The starting design is a 63-residue minibinder with two helices, and modelling finds no reliable placement for it on its target, the bacterial ribonuclease VapC.

Target sequence: MILLDTNVVSEWMKREPEPAVIAWLDGQLASRLFISAVTRAEIEVGIGILPEGRRKTALTAAAQVVLRDFEQRCLAFDCACATRYASILAESRRLGRPISVEDAQIAAIALHHQGQLATRNIADFDFLADLQLVNPWTRQP

Starting binder sequence: GPEDERDDRLEEIAIKTIQAANEELEALYIAAGPESGEVQLAYFKLFSKTIENFWKTVDEIEQ

Every structure and effect described here is computed, not measured. Each mutant is built from the parent, meaning the best design up to that point, and is compared with it. Substitutions are always in the binder.

Binding of the target after Q40->M, I51->N and W55->T is predicted to deteriorate. All three lie in helix 2, where two hydrophobic side chains turn polar. Neither parent nor mutant has a trustworthy pose, so contacts cannot explain the loss, and the starting design remains the parent.

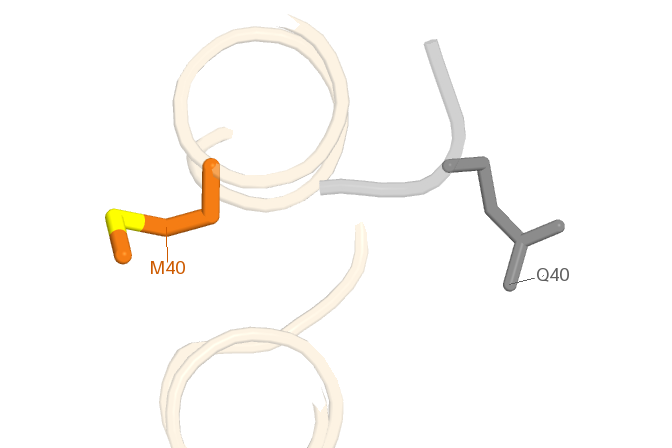
Q40->M with the parent overlaid on the mutant's pose and no target residue near enough to draw; close-ups show old side chains in gray, new ones in orange and target residues in blue. The close-ups each come from a single predicted structure, whose polar contacts are dashed; only those that persist from model to model count as bonds in the text.

Predicted affinity following A14->W in helix 1 and Q40->S in helix 2 decreases relative to the parent. One site gains a bulky ring and the other a shorter polar group, but the binder's position stays uncertain.

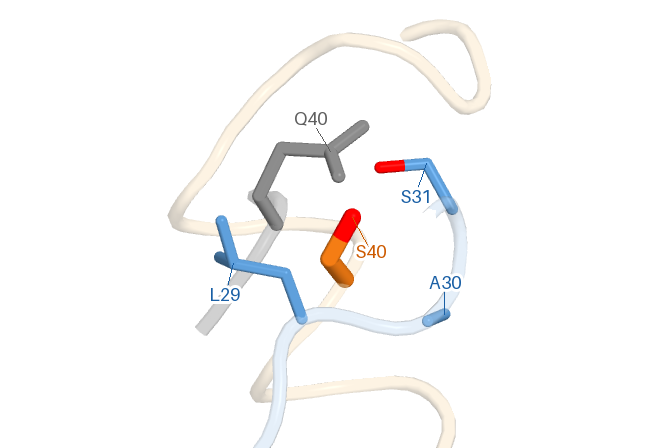
Q40->S beside target L29, A30 and S31.

Modelling R6->W in helix 1 with Q40->I in helix 2 suggests poorer binding. Both substitutions trade a polar side chain for a hydrophobic one, without giving the binder a definite site.

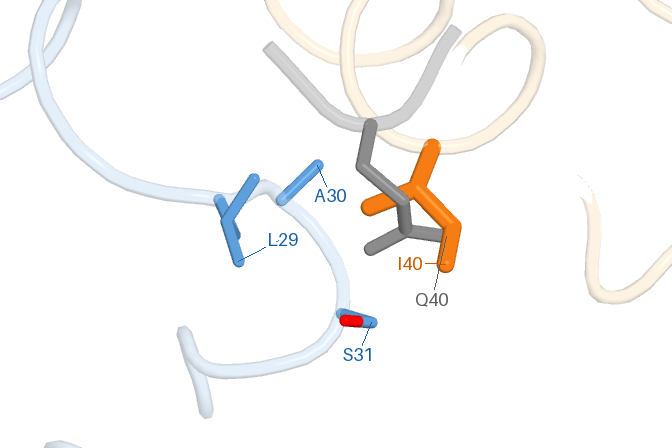
Q40->I beside target L29, A30 and S31.

Once D7->A, Q40->E and Y43->L are made, the binder is expected to grip more loosely than the parent. Helix 1 loses a negative charge, while helix 2 gains one and gives up an aromatic ring. No dependable structure shows which change matters.

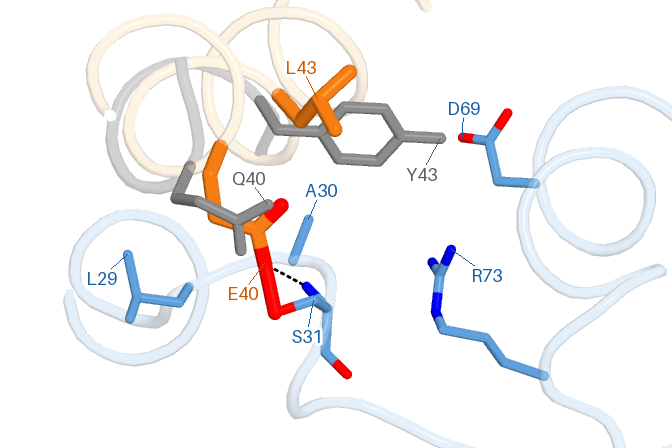
Q40->E and Y43->L with target L29, A30, S31, D69 and R73.

Computed binding after R6->I and I51->F remains comparable. Removing a positive charge from helix 1 and enlarging a hydrophobic residue in helix 2 seems tolerated, but the pose is unresolved and the parent is kept.

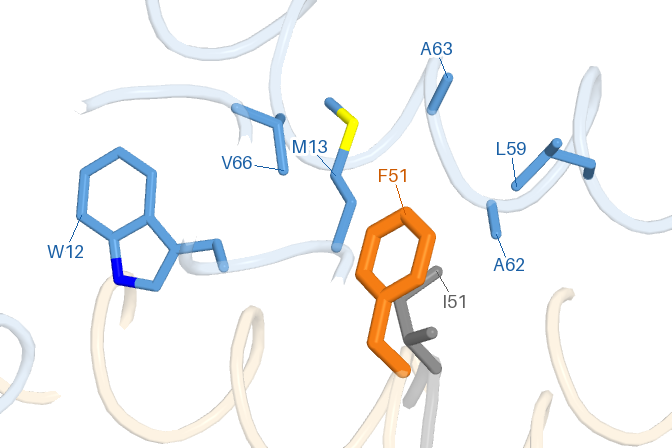
I51->F, parent overlaid on the mutant's pose, with target W12, M13, L59, A62, A63 and V66.

Affinity following Q40->W and E62->Y is predicted to fall. Aromatic rings replace polar side chains toward both ends of helix 2, and the mutant still has no settled placement.

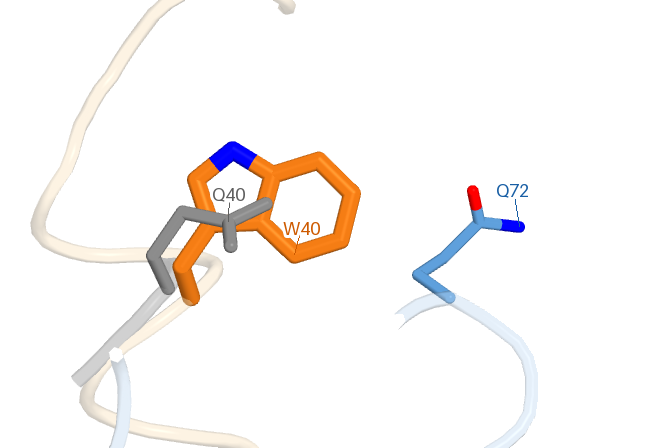
Q40->W, with the parent overlaid, near target Q72.

Modelling R6->Y, D7->S and W55->Q points to weaker binding. Helix 1 loses two neighbouring charges and helix 2 swaps its indole ring for an amide, with no reliable contacts to separate their effects.

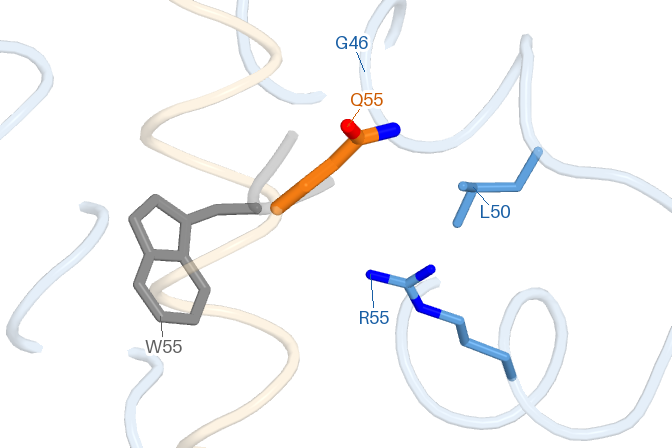
W55->Q, with the parent overlaid, near target G46, L50 and R55.

With Q40->Y, L41->E and F47->M in place, the predicted hold on the target is looser. The substitutions redistribute aromatic bulk along helix 2 and put a charge at a hydrophobic position. How this mutant meets the target is unclear.

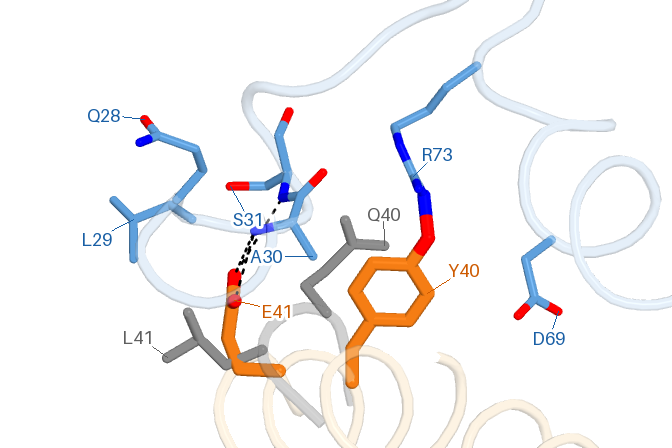
Q40->Y and L41->E, with the parent overlaid, near target Q28 to S31, D69 and R73.

Binding after L10->D, I18->N and D59->W deteriorates in the prediction. Aspartate and asparagine are poorer helix formers than the hydrophobic residues they replace, so helix 1 may suffer. Without a firm pose, the new tryptophan in helix 2 could equally be responsible.

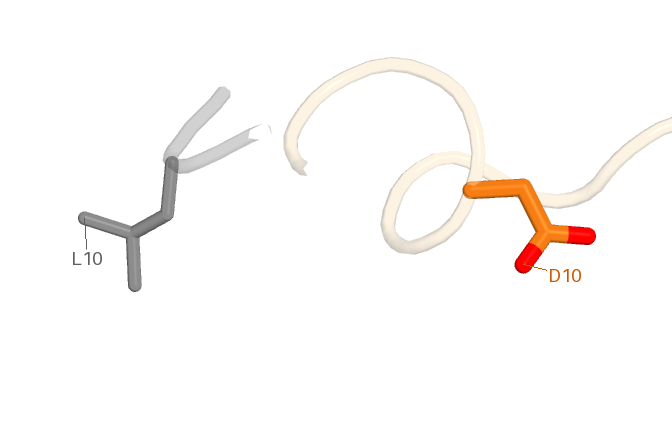
L10->D, with the parent overlaid and no target residue close enough to draw.

Computed affinity following L41->F, Y43->R and W55->E decreases. Two aromatic residues of helix 2 become charged while a leucine becomes aromatic, and the docking is too uncertain to interpret.

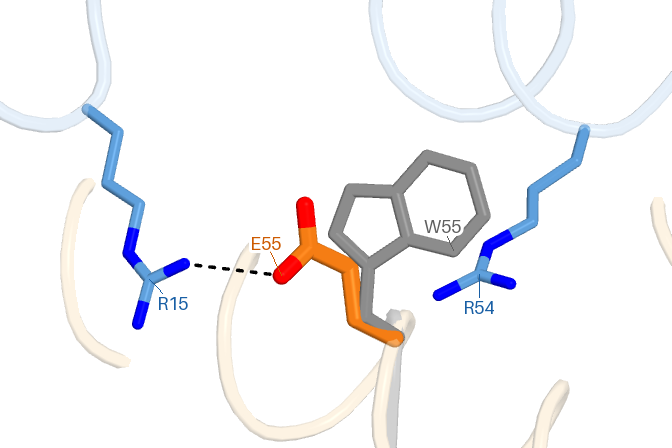
W55->E, with the parent overlaid, near target R15 and R54.

The prediction for R6->V with W55->Q suggests poorer binding. There is again no clear pose. Since the similar R6->I is tolerated in an earlier mutant, the lost tryptophan is the likelier cause.

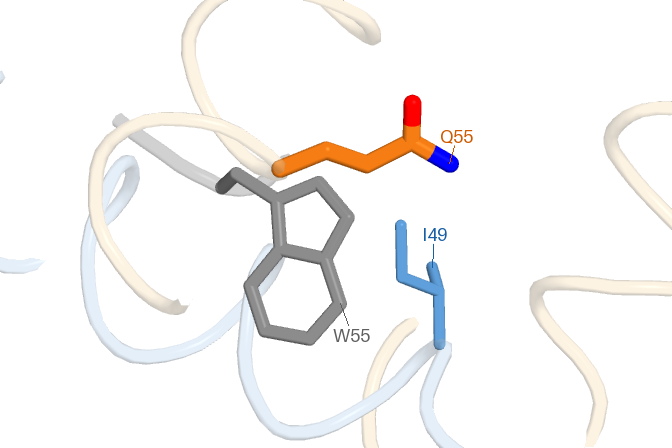
W55->Q, with the parent overlaid, near target I49.

Once Q40->L and W55->Y are made, the binder is expected to hold the target less tightly. Tyrosine keeps an aromatic ring on helix 2, yet this mutant fares worse like the others lacking W55. None changes that residue alone or docks convincingly, and the starting design is still the parent.

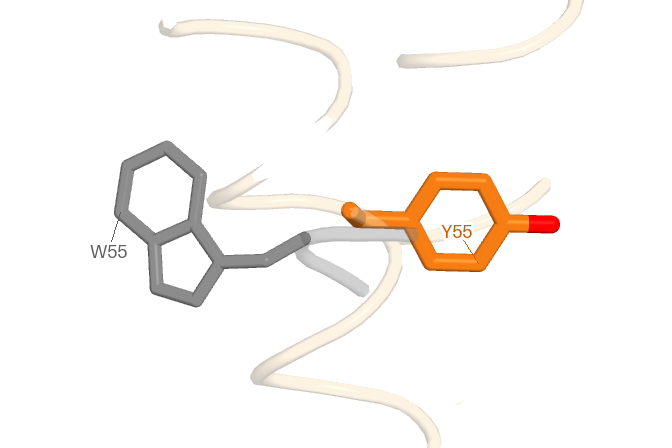
W55->Y, with the parent overlaid and no target residue within drawing range.

Predicted binding after D7->K and F47->R improves greatly, and this mutant becomes the parent. The binder now has a well-defined pose. In helix 2, R47 lies against target W12, V65 and V66 and forms a salt bridge with target D69, which suits arginine's hydrocarbon stem and charged tip. In helix 1, K7 rests against target R54, a pairing of like charges that does not readily explain a gain. Neither substitution can be credited alone.

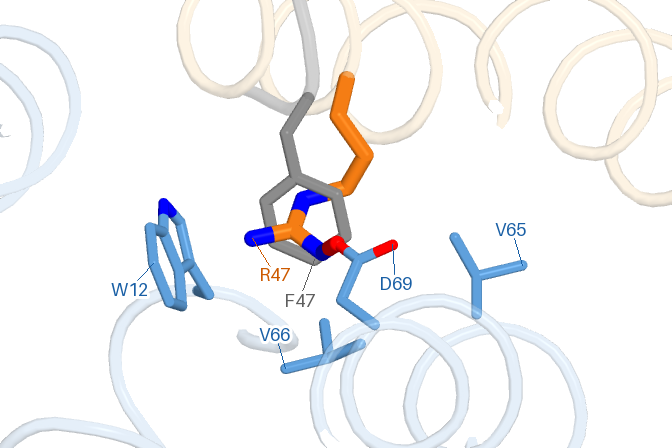
F47->R with target W12, V65, V66 and D69.

Affinity following F44->Q and R47->F is predicted to decrease, so the parent stays. In helix 2, F44 fits against target W12, A30 and L33, whereas Q44 touches target D26 and A30 and leaves the larger hydrophobic residues. F47 keeps the arginine's neighbours but cannot form its salt bridge. Binder Q40 and L41 pick up contacts around target G27 to L29, while Q40 loses a backbone hydrogen bond to target A30. Poorer packing at position 44 is a plausible cause, though it is not isolated.

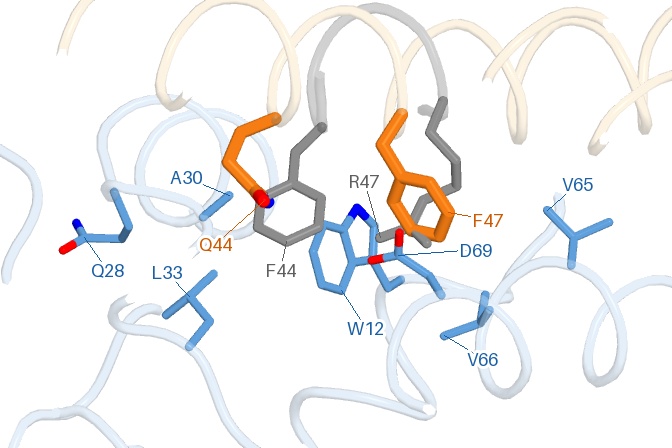
F44->Q and R47->F with target W12, Q28, A30, L33, V65, V66 and D69.

Modelling N22->Y, E26->K and R47->F suggests better binding, and all three are carried forward. In helix 1, N22 touches only target V65, while Y22 extends along V65, R68 and D69 and hydrogen bonds to both the side chain and backbone of D69. K26 gives up the salt bridge from E26 to target R68, but binder E23 takes it over. F47 sits against target W12, V65, V66 and D69. The tyrosine may compensate for the lost salt bridge to D69, and the design evidently does not depend on R47.

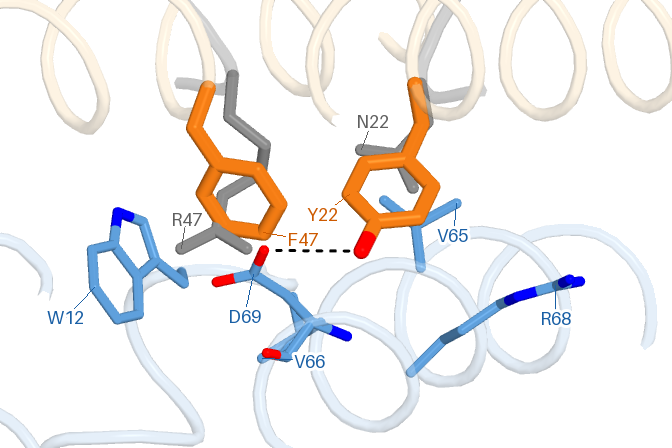
R47->F and N22->Y with target W12, V65, V66, R68 and D69.

Once F44->L and S48->G are made, the binder is predicted to grip far more loosely, and both are dropped. L44 still reaches target W12, A30 and L33 but trades D26 and L29 for Q28. One turn along helix 2, S48 hydrogen bonds to target W12 and D26, whereas G48 only grazes W12. Binder Y22 also loses its hydrogen bond to the target D69 side chain. The missing hydroxyl, the smaller side chain at 44 and glycine's tendency to loosen helices could all contribute.

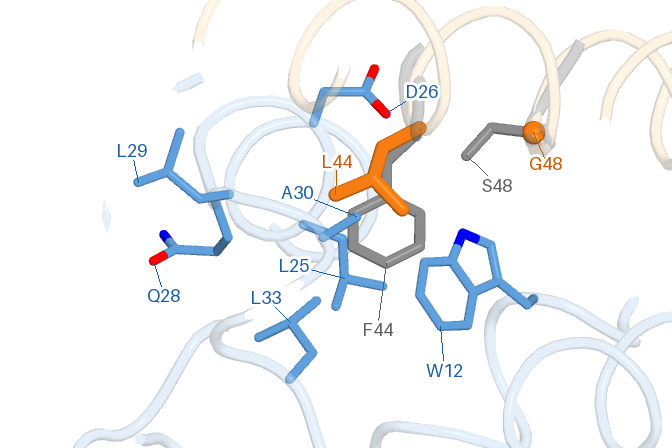
F44->L and S48->G with target W12, L25, D26, Q28, L29, A30 and L33.

Computed binding after E11->L and I18->M improves, making this mutant the parent. Both sit in helix 1. E11 touches target R54 without forming a salt bridge, and L11 keeps that contact while adding target T57. I18 meets only target V65, whereas the longer, flexible M18 also covers A61 and A62. Broader nonpolar coverage of this target helix probably outweighs the contacts lost between binder I51 and target W12 and between binder D59 and target R15.

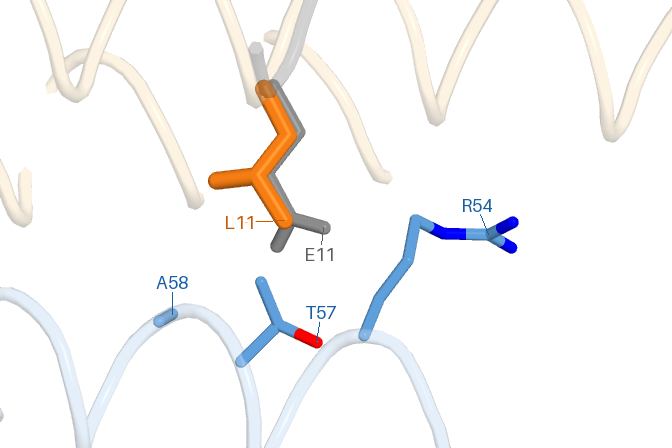
E11->L with target R54, T57 and A58.

Predicted affinity following D8->N and Q40->R is maintained, and the parent is retained. In helix 1, the salt bridge from D8 to target R54 gives way to a hydrogen bond from N8, which may be an adequate replacement. In helix 2, Q40 only brushes target Q28 to S31, and R40 makes just a glancing contact with L29.

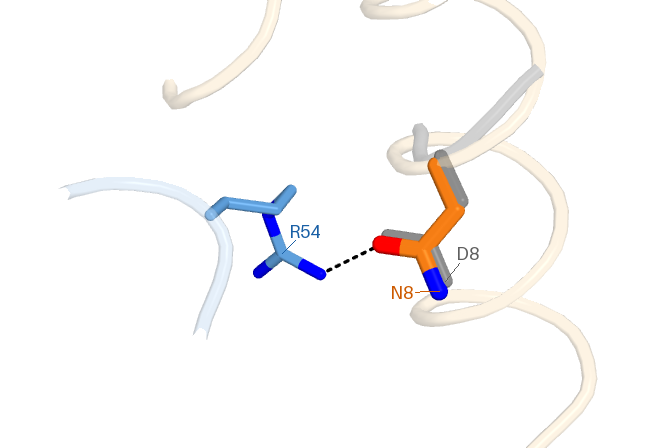
D8->N beside target R54.

The best design overall carries D7->K, E11->L, I18->M, N22->Y and E26->K, with position 47 back at its original phenylalanine. It has a confidently modelled interface and is predicted to bind far better than the starting design.

Final binder sequence: GPEDERKDRLLEIAIKTMQAAYEELKALYIAAGPESGEVQLAYFKLFSKTIENFWKTVDEIEQ

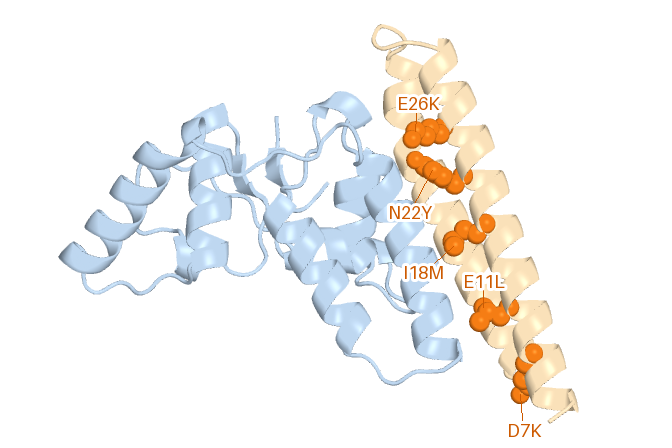
The final complex, with the target in pale blue, the binder in pale orange and side chains that differ from the start as orange spheres.

The predictions favor a binder that covers the target's nonpolar surface with large hydrophobic side chains. On helix 2, F44 meets target W12, A30 and L33, and F47 meets W12, V65 and V66. Binder F54 and W55 cover target A58 and A62, with W55 also hydrogen bonding to the backbone of target M13. On helix 1, leucine at 11 and methionine at 18 are favored as a pair, extending coverage from target R54 to V65.

Around this core, the models favor hydroxyl groups: binder Y22 and Y43 for target D69, and S48 for target W12 and D26. Acidic binder residues meet the target's arginines, with E23 at R68, D59 at R15, and D4, D8 and E62 at R54, although asparagine appears acceptable at 8. K7 and K26 arrive in mutants with better predicted binding but sit near like charges, so their own value is uncertain.

The predictions argue most strongly against shrinking F44 and S48 together. They also disfavor mutants that make position 44 polar or replace W55, and no mutant that varies position 40 brings a gain. Each of these substitutions comes with others, so the evidence is firmer for the combinations than for any single residue.